Editing a minibinder against a bacterial HYD1 signature containing ADP-ribosyltransferase family protein

Target sequence: MAGFEPSVSLGTAPKGTTLYHYTNQKGLNGILESKEIWPSLKANNPKDARFGDGHYLSDIKPGTKSPKELALSFVRVPNQHKFTHFVEIDVSGLEIHQGVNRKDVFIIFGNQNLDISNRIVSSGKVECG

Starting binder sequence: SSDARFDARMADFAAFLRRIRGLSEISASDRRQMRRYERMLGIDDMDLDEALDLLDYLEAENQ

Modelled complex:
């Protein structure tokens, strides 16, 4: 797919590997109800799927960056309303990719929902500052 | 608060971006200064197009 930013495979995630999915309140409520994460799709919003269709995660720990800082990191504008909540997800056994130019961005490629019913480690509101 | 420090750094970055937006060429020293702002703001490798889109966002917010 021409136009995607480069990423590199990190292979299958080792046992015990966790990453964070950042979202807003409505998104967190939906995730906890359904126990699924919906993928970011280029067809819906290319800025949300810069590396390709898939599930976008980060190793930035909740509380170390404010919602403005998270948004600057992820979407390059400090929109304080986009990334106010998180889900910590056990990604062991999943194929993980990392952004070449965005080291705090990890992708599980795919165009289908990701079942996380047995993978949720923690969740909550981003509390920083 | 941490937002106040972030906002101050962002204002400095915006002023820098306004200056380079008016240039026909971006010098090596301006590229180095941009990387310094990236480190200050805690972000990896922002390209110029992203930075100018950010400036547009910031200017719209100040209306």
């Amino acid at each position: 797919m021409a136009g995607f930013e480069p990423s590199v495979s990190l292979g299958t995630a080792p046992k015990g590997t966790t990453l964070y999915h950042y979202t807003n309140q409505k998104g967190l409520n939906g995730i906890l109800e359904s126990k699924e994460i919906w993928p970011s799709l280029k067809a819906n919003n290319p800025k949300d799927a810069r590396f390709g269709d898939g599930h976008y995660l980060s190793d930035i720990k909740p509380g170390t960056k404010s919602p403005k800082e998270l948004a600057l990191s992820f979407v390059r504008v400090p929109n304080q309303h986009k990334f106010t909540h998180f889900v910590e997800i056990d990604v062991s056994g999943l194929e993980i990719h990392q952004g070449v130019n965005r080291k705090d961005v990890f992708i599980i490629f795919g165009n289908q929902n990701l079942d996380i019913s047995n993978r949720i480690v923690s969740s909550g509101k981003v509390e920083c500052g | 608060s941490s937002d106040a420090r972030f906002d101050a750094r962002m204002a400095d970055f915006a002023a820098f971006l306004r200056r380079i937006r008016g240039l026909s060429e971006i010098s090596a020293s301006d590229r180095r200064q941009m990387r310094r702002y990236e480190r200050m703001l805690g972000i990896d490798d922002m390209d110029l197009d992203e930075a100018l889109d950010l400036l547009d966002y910031l200017e719209a917010e100040n209306q």

Every structure and every reported effect comes from computational prediction rather than measurement.

1. The starting design is the first template, and the candidate is F6Y/L41K/L54Q/Y57I. The binder's Phe6, Leu41 and Leu54, one from each helix, meet at target Leu72, while its Tyr57 rests on target Val77 and Pro78. The binder bearing these edits is predicted to engage the target far less tightly than the template does. It has no reliable pose to inspect. Charged or polar groups around a hydrophobic patch are a plausible cause, although no single edit can be blamed. The template stays.

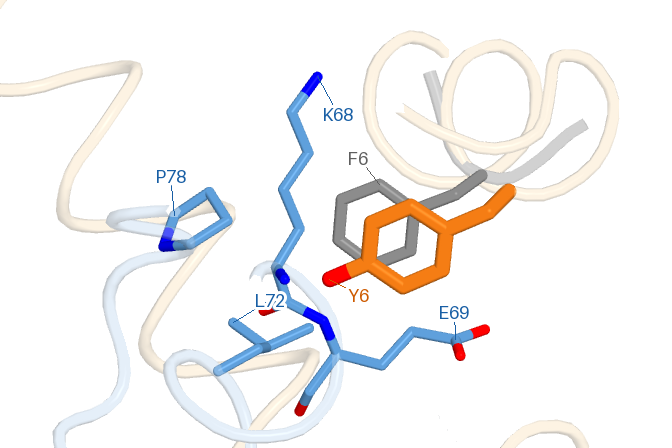
F6Y laid onto the template's pose, with the old side chain gray, the new one orange and target Lys68, Glu69, Leu72 and Pro78 blue. These views use one predicted model apiece and draw its polar contacts as dashes; the text goes by what most predictions agree on, which may be fewer bonds.

2. The candidate is G42I/D45N/Y57R/L58F. In the binder loop between helices 2 and 3, Gly42 and Asp45 make backbone hydrogen bonds to target Lys65 and Arg76, respectively. On helix 3, Tyr57 covers target Val77 and Pro78, and Leu58 grazes that proline. With these edits, the binder is expected to bind much more loosely, and they are dropped. Its placement is uncertain, but crowding the loop at the glycine or losing the tyrosine ring could each be costly.

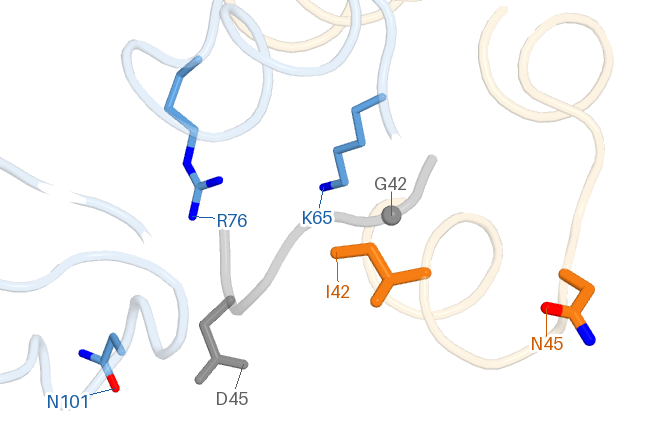
D45N and G42I laid onto the template's pose, beside target Lys65, Arg76 and Asn101.

3. D45E lengthens an acidic loop side chain by one methylene group. Binder Asp45 lies against target Asn101 and bonds through its backbone to target Arg76. Built into the template, the edit tightens predicted binding and is carried forward. Glu45 keeps the backbone bond and leaves Asn101, while binder Glu50 no longer sits close to target Glu5. Relief of that repulsion may help, though the contacts of Glu45 itself show no obvious gain.

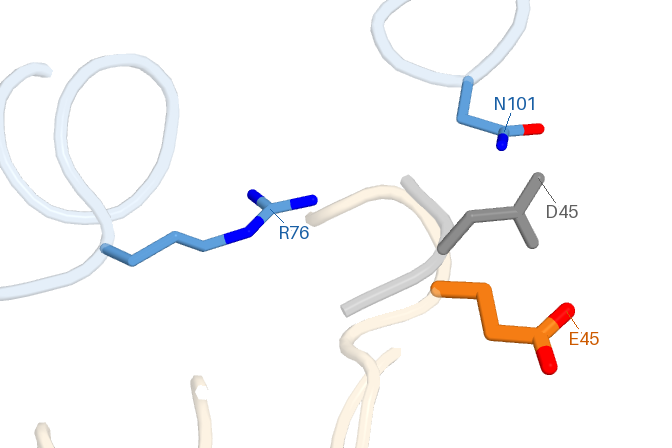
D45E with target Arg76 and Asn101.

4. G42S/D44R alters the same loop. Binder Gly42 bonds to target Lys65, and binder Asp44 hydrogen-bonds with target Arg76 and Lys103, touches Asn101 and lies near the target's acidic Asp104. Computed affinity falls far below the template's, and neither edit is kept. No dependable pose emerges. Arginine might seem a good partner for Asp104, but the surrounding basic residues may repel it, and serine may not suit a backbone shape that glycine allows.

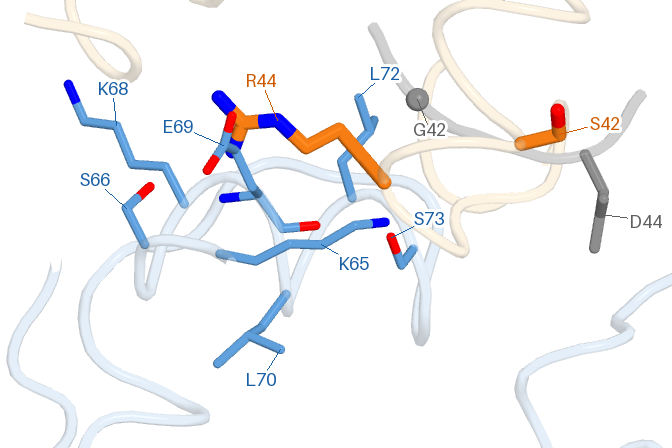
D44R and G42S laid onto the template's pose, with target residues including Lys65, Glu69, Leu72 and Ser73.

5. The candidate is F6L/E50S. Binder Phe6 nestles among target Lys68, Glu69, Leu72 and Pro78, and binder Glu50 forms salt bridges with target Arg50, Arg76 and Arg102. This binder is predicted to engage the target much less tightly than the template, which stays. Its contacts cannot be assigned with confidence. Serine has no charge to offer the arginine cluster and leucine has less surface than phenylalanine, so either edit or both may be responsible.

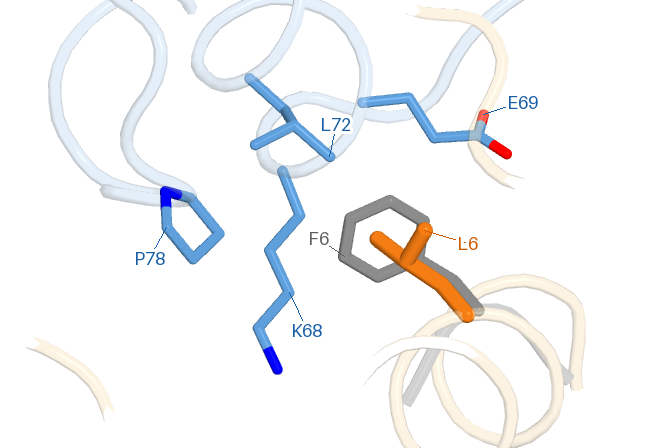
F6L with target Lys68, Glu69, Leu72 and Pro78.

6. L41I swaps in an isomer on binder helix 2, where Leu41 leans on target Leu72. The edited binder is expected to bind more loosely, so leucine remains. Ile41 still touches Leu72; elsewhere, binder Leu54 gains contact with target Pro78, and binder Glu50 again approaches target Glu5. Branching closer to the backbone may shift the fit unfavorably, even though size and hydrophobicity are conserved.

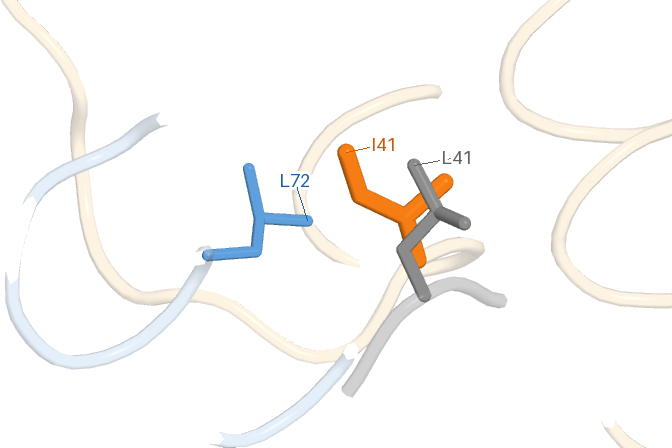
L41I with target Leu72.

7. In D7N/M10I/D44G/E50K, the helix 1 edits replace Asp7, which pairs with target Lys68, and Met10, which touches target Leu72. The others replace binder Asp44, bonded to target Arg76 and Lys103, and binder Glu50, which faces the arginine cluster. Together they greatly loosen predicted binding and are discarded. The complex is too uncertain to read. A lysine facing arginines is a likely liability, but this candidate does not isolate it.

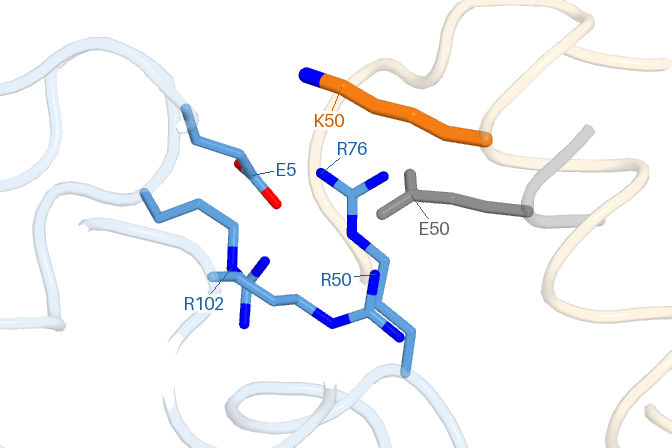
E50K with target Glu5, Arg50, Arg76 and Arg102.

8. E50D/A51Q changes neighbors on binder helix 3. Glu50 bridges to the target's arginine cluster, whereas Ala51 has no consistent contact. Computed affinity rises, and this candidate becomes the template. Asp50 keeps those salt bridges, adds one to target Lys47 and lies against target Arg76. Gln51 finds no steady partner, and binder Leu54 trades target Leu72 for Pro78. The added charge pairing could explain the gain, although an indirect effect of Gln51 is also possible.

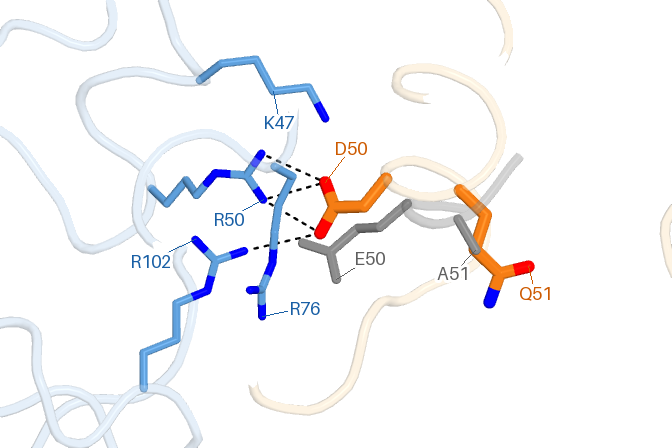
E50D and A51Q with target Lys47, Arg50, Arg76 and Arg102.

9. The candidate is R9I/D12E/D44S/D49E. Binder Arg9 and Asp12 make no lasting contact, Asp44 has a backbone bond to target Arg76 and touches target Asn101, and binder Asp49 only brushes target Lys47. The binder bearing these edits is predicted to engage the target more tightly, and all are carried forward. Ser44 keeps the backbone bond and adds hydrogen bonds to Arg76 and the backbone of Asn101, while Glu49 reaches Lys47 in a salt bridge. Ile9 and Glu12 remain without steady contacts. The new polar interactions are the likeliest explanation, but the shares cannot be separated.

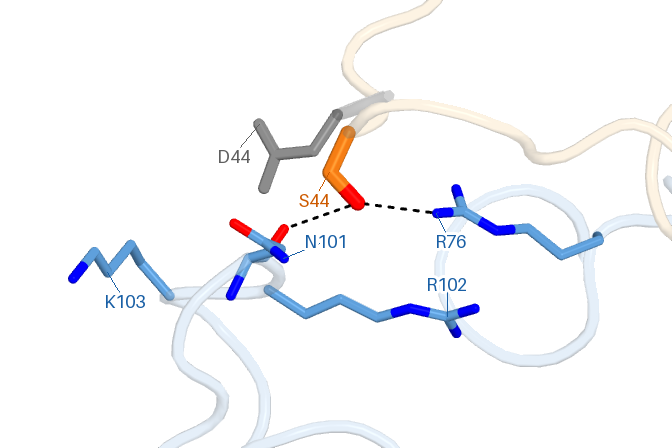
D44S with target Arg76, Asn101, Arg102 and Lys103.

10. The candidate is D7Q/S44N/E45I/D50N. Binder Asp7 pairs with target Lys68, binder Ser44 and Glu45 hydrogen-bond to target Arg76, and binder Asp50 pairs with target Lys47 and the arginine cluster. This version is expected to bind far more loosely and is set aside. It cannot be placed reliably on the target. Amides can hydrogen-bond but cannot form salt bridges, so the loss of negative charge against a basic surface is a reasonable suspect.

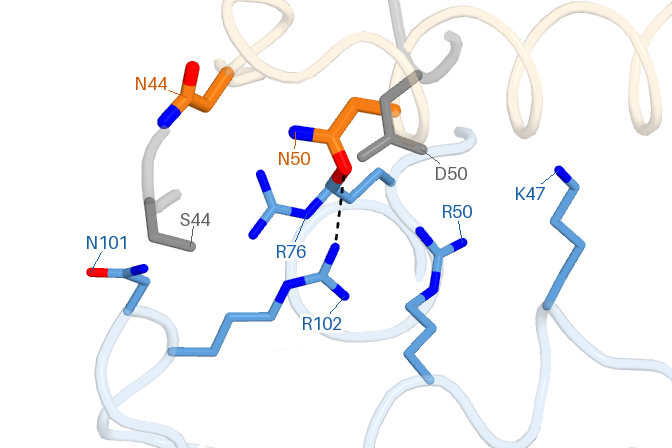
D50N and S44N with target Lys47, Arg50, Arg76, Asn101 and Arg102.

11. D3E extends an acid near the start of binder helix 1, where Asp3 makes only glancing contact with target Ser66 and Lys68. Introduced into the template, the edit leaves predicted binding about the same and is not adopted. Glu3 has no stable partner. A peripheral position that keeps its charge probably has little to gain or lose from extra length.

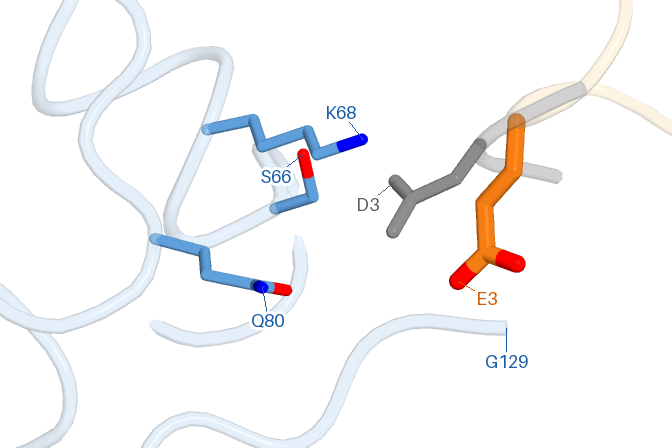
D3E with target Ser66, Lys68, Gln80 and Gly129.

12. M10L/D50E replaces binder Met10, which touches target Leu72, and binder Asp50, which pairs with target Lys47 and the arginine cluster. Modelled affinity increases, making this the template. Leu10 sits on target Pro78, which binder Phe6 leaves, and binder Leu54 returns to target Leu72. Glu50 holds the arginines but comes near target Glu5, and both it and binder Glu49 lack the former bridges to Lys47. Since the charge pairing looks poorer, rearranged hydrophobic packing may supply the gain, although neither edit is tested alone.

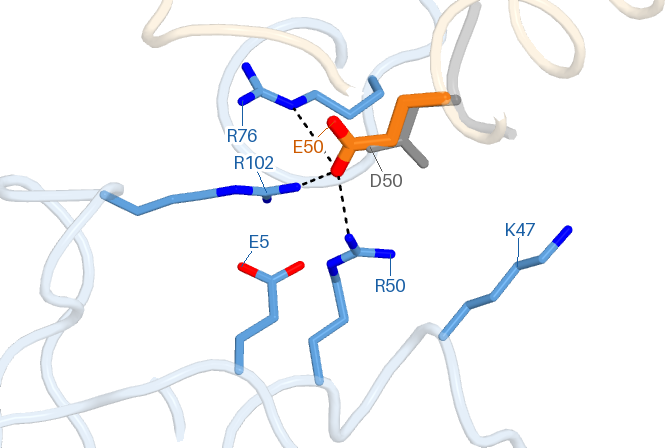
D50E with target Glu5, Lys47, Arg50, Arg76 and Arg102.

13. M46F puts an aromatic ring in the binder loop, where Met46 lies along target Arg76. This binder is predicted to engage the target far less tightly than the template does, so methionine stays. Phe46 touches target Leu72 as well as Arg76, but the backbone bond from binder Gly42 to target Lys65 disappears. The rigid ring probably displaces the loop where flexible methionine can adapt. An added contact need not mean a better interface.

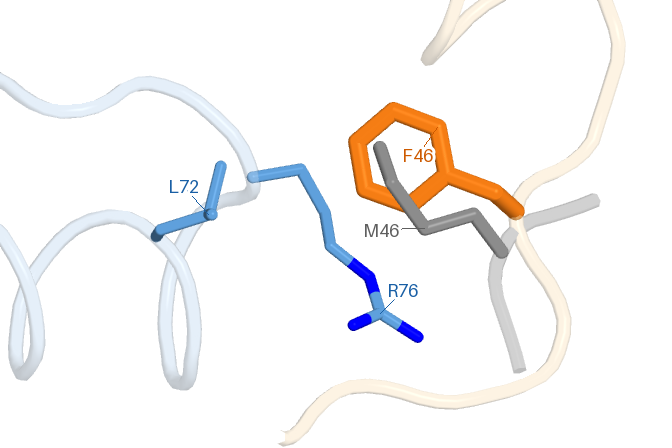
M46F with target Leu72 and Arg76.

14. I43V/E50D shortens binder Ile43, which rests on target Leu72, and binder Glu50, which faces the arginine cluster near target Glu5. The candidate is expected to bind more loosely and is not kept. Val43 still reaches Leu72, and Asp50 holds the arginines while clearing Glu5. Binder Gly42 even gains a bond to target Ser73, and binder Glu49 a bridge to target Lys47. These contacts do not explain the decline, though valine may bury less of Leu72.

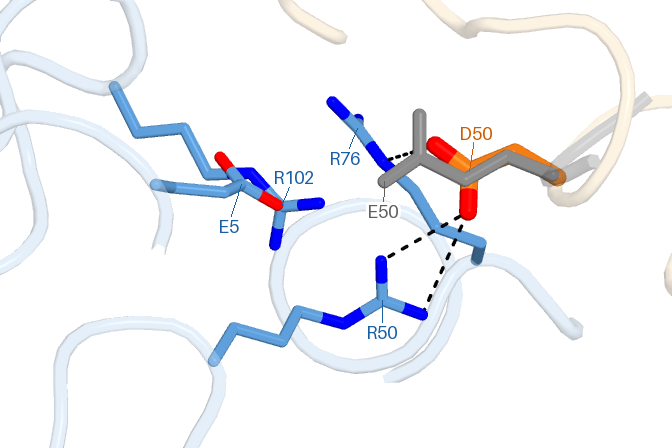
E50D with target Glu5, Arg50, Arg76 and Arg102.

15. E38N removes a charge from binder helix 2, where Glu38 has no persistent contact with the target. The edit roughly preserves predicted binding, and the template is unchanged. Asn38 also lacks a steady partner. This suggests that where an acid sits matters more than a small change in the binder's overall charge.

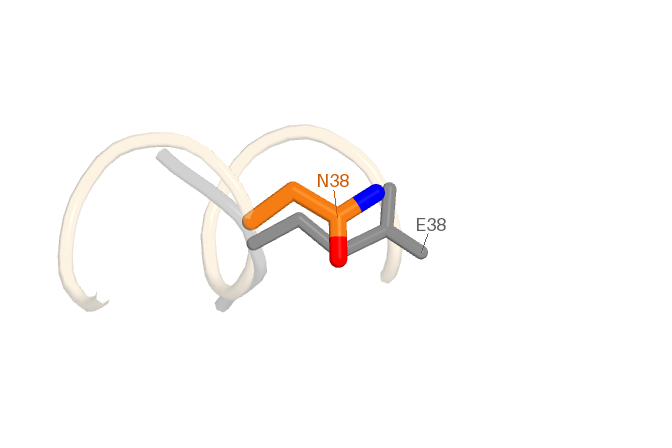
E38N, with no target residue near enough to be drawn.

16. I43T/L54V changes binder Ile43 in the loop and Leu54 on helix 3, both of which press against target Leu72. Computed affinity drops sharply, and the template stays. There is no trustworthy pose for this candidate. Both replacements are smaller and threonine adds a hydroxyl, so together they may leave the target's leucine poorly covered.

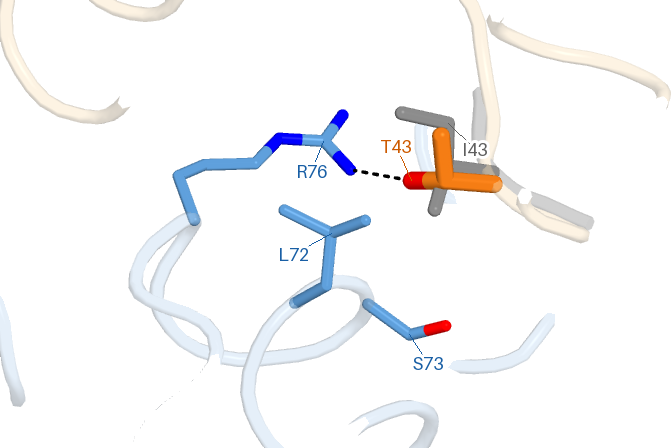
I43T with target Leu72, Ser73 and Arg76.

17. E45D returns a loop position to its starting residue. Binder Glu45 contacts target Arg76 through a backbone hydrogen bond. The binder bearing this edit is predicted to engage the target much less tightly, so glutamate is retained. Asp45 forms salt bridges with target Arg76 and Arg102, but binder Ser44 loses its hydrogen bonds to Arg76 and binder Gly42 loses its bond to target Lys65. In this template the shorter acid may pull the loop out of register. Candidate 3 also favors glutamate, although aspartate there left the loop's backbone bonds intact, so this can be only part of the reason.

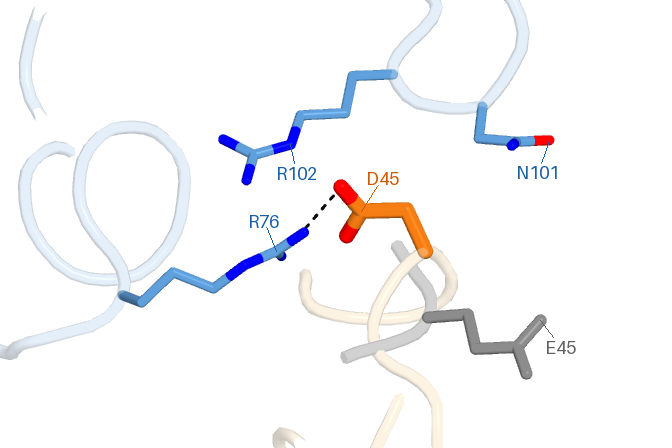
E45D with target Arg76, Asn101 and Arg102.

18. The candidate is D3E/I43L/E50D/L58F. In the template, Asp3 hydrogen-bonds to target Ser66, Ile43 touches target Leu72, Glu50 pairs with the target's arginines, and Leu58 skims target Pro78. With these edits the binder is expected to bind far more loosely, and none is kept. Glu3 bridges to target Lys68, Leu43 and Asp50 retain their main partners, and Phe58 has no steady contact. Binder Leu54, however, leaves Leu72. Disturbed packing there may contribute, but candidate 8 improved despite the same loss, so it is not a sufficient explanation.

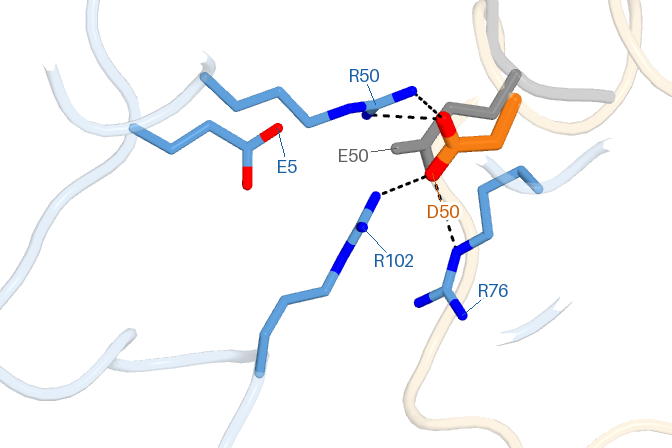
E50D with target Glu5, Arg50, Arg76 and Arg102.

19. F6Y adds a hydroxyl to binder Phe6, whose ring lies against target Lys68, Glu69 and Leu72. Made alone in the template, the edit loosens predicted binding and is dropped. Tyr6 keeps Glu69 and Leu72 but loses contact with Lys68. The hydroxyl may be awkward to accommodate, shifting the ring away from the hydrocarbon part of that lysine.

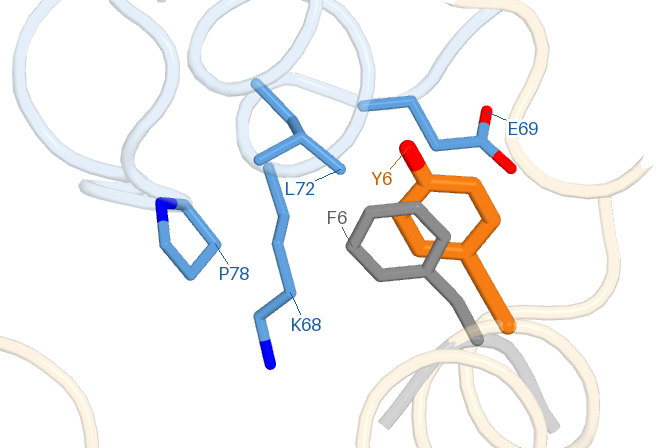
F6Y with target Lys68, Glu69, Leu72 and Pro78.

The best design overall is candidate 12, which carries R9I/M10L/D12E/D44S/D45E/D49E/A51Q relative to the start, with position 50 back at glutamate. Its interface is modelled with confidence, and it is predicted to bind far more tightly than the starting design.

Final binder sequence: SSDARFDAILAEFAAFLRRIRGLSEISASDRRQMRRYERMLGISEMDLEEQLDLLDYLEAENQ

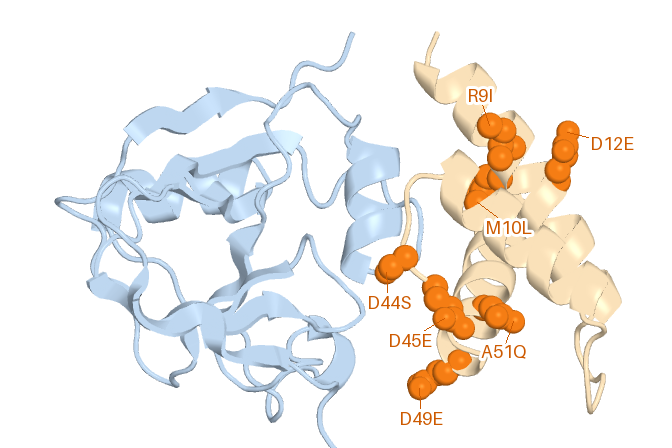
The whole final complex, with the target pale blue, the binder pale orange and side chains that differ from the start as orange spheres.

The predictions favor a binder that first covers the target's hydrophobic patch at Leu72, Val77 and Pro78. Binder Phe6, Leu41, Ile43 and Leu54 surround the leucine, Leu10 meets the proline, and Tyr57 lies across target Val77 to Asn79. Shape matters along with hydrophobicity: single edits favor phenylalanine over tyrosine at position 6 and leucine over isoleucine at 41. Every candidate that changes position 43, 54 or 57 fares worse, though always with other edits present.

They also favor acids facing the target's basic residues. Binder position 50 meets target Arg50, Arg76 and Arg102, and both glutamate and aspartate appear there in improved designs, whereas every combination that neutralizes or reverses its charge fares far worse. In the final model, binder Asp7, Asp47 and Asp53 pair with target Lys68, Arg50 and Lys47, respectively. Peripheral positions 3 and 38 tolerate the single edits tried.

Finally, the predictions favor a binder loop that keeps its hydrogen bonds to target Lys65, Arg76 and Asn101, with glycine at 42, a small hydrogen-bonding serine at 44, glutamate at 45 and flexible methionine at 46. They argue against polar or smaller residues around target Leu72, positive charge facing the arginines, and any new contact that comes at the cost of the loop's hydrogen bonds.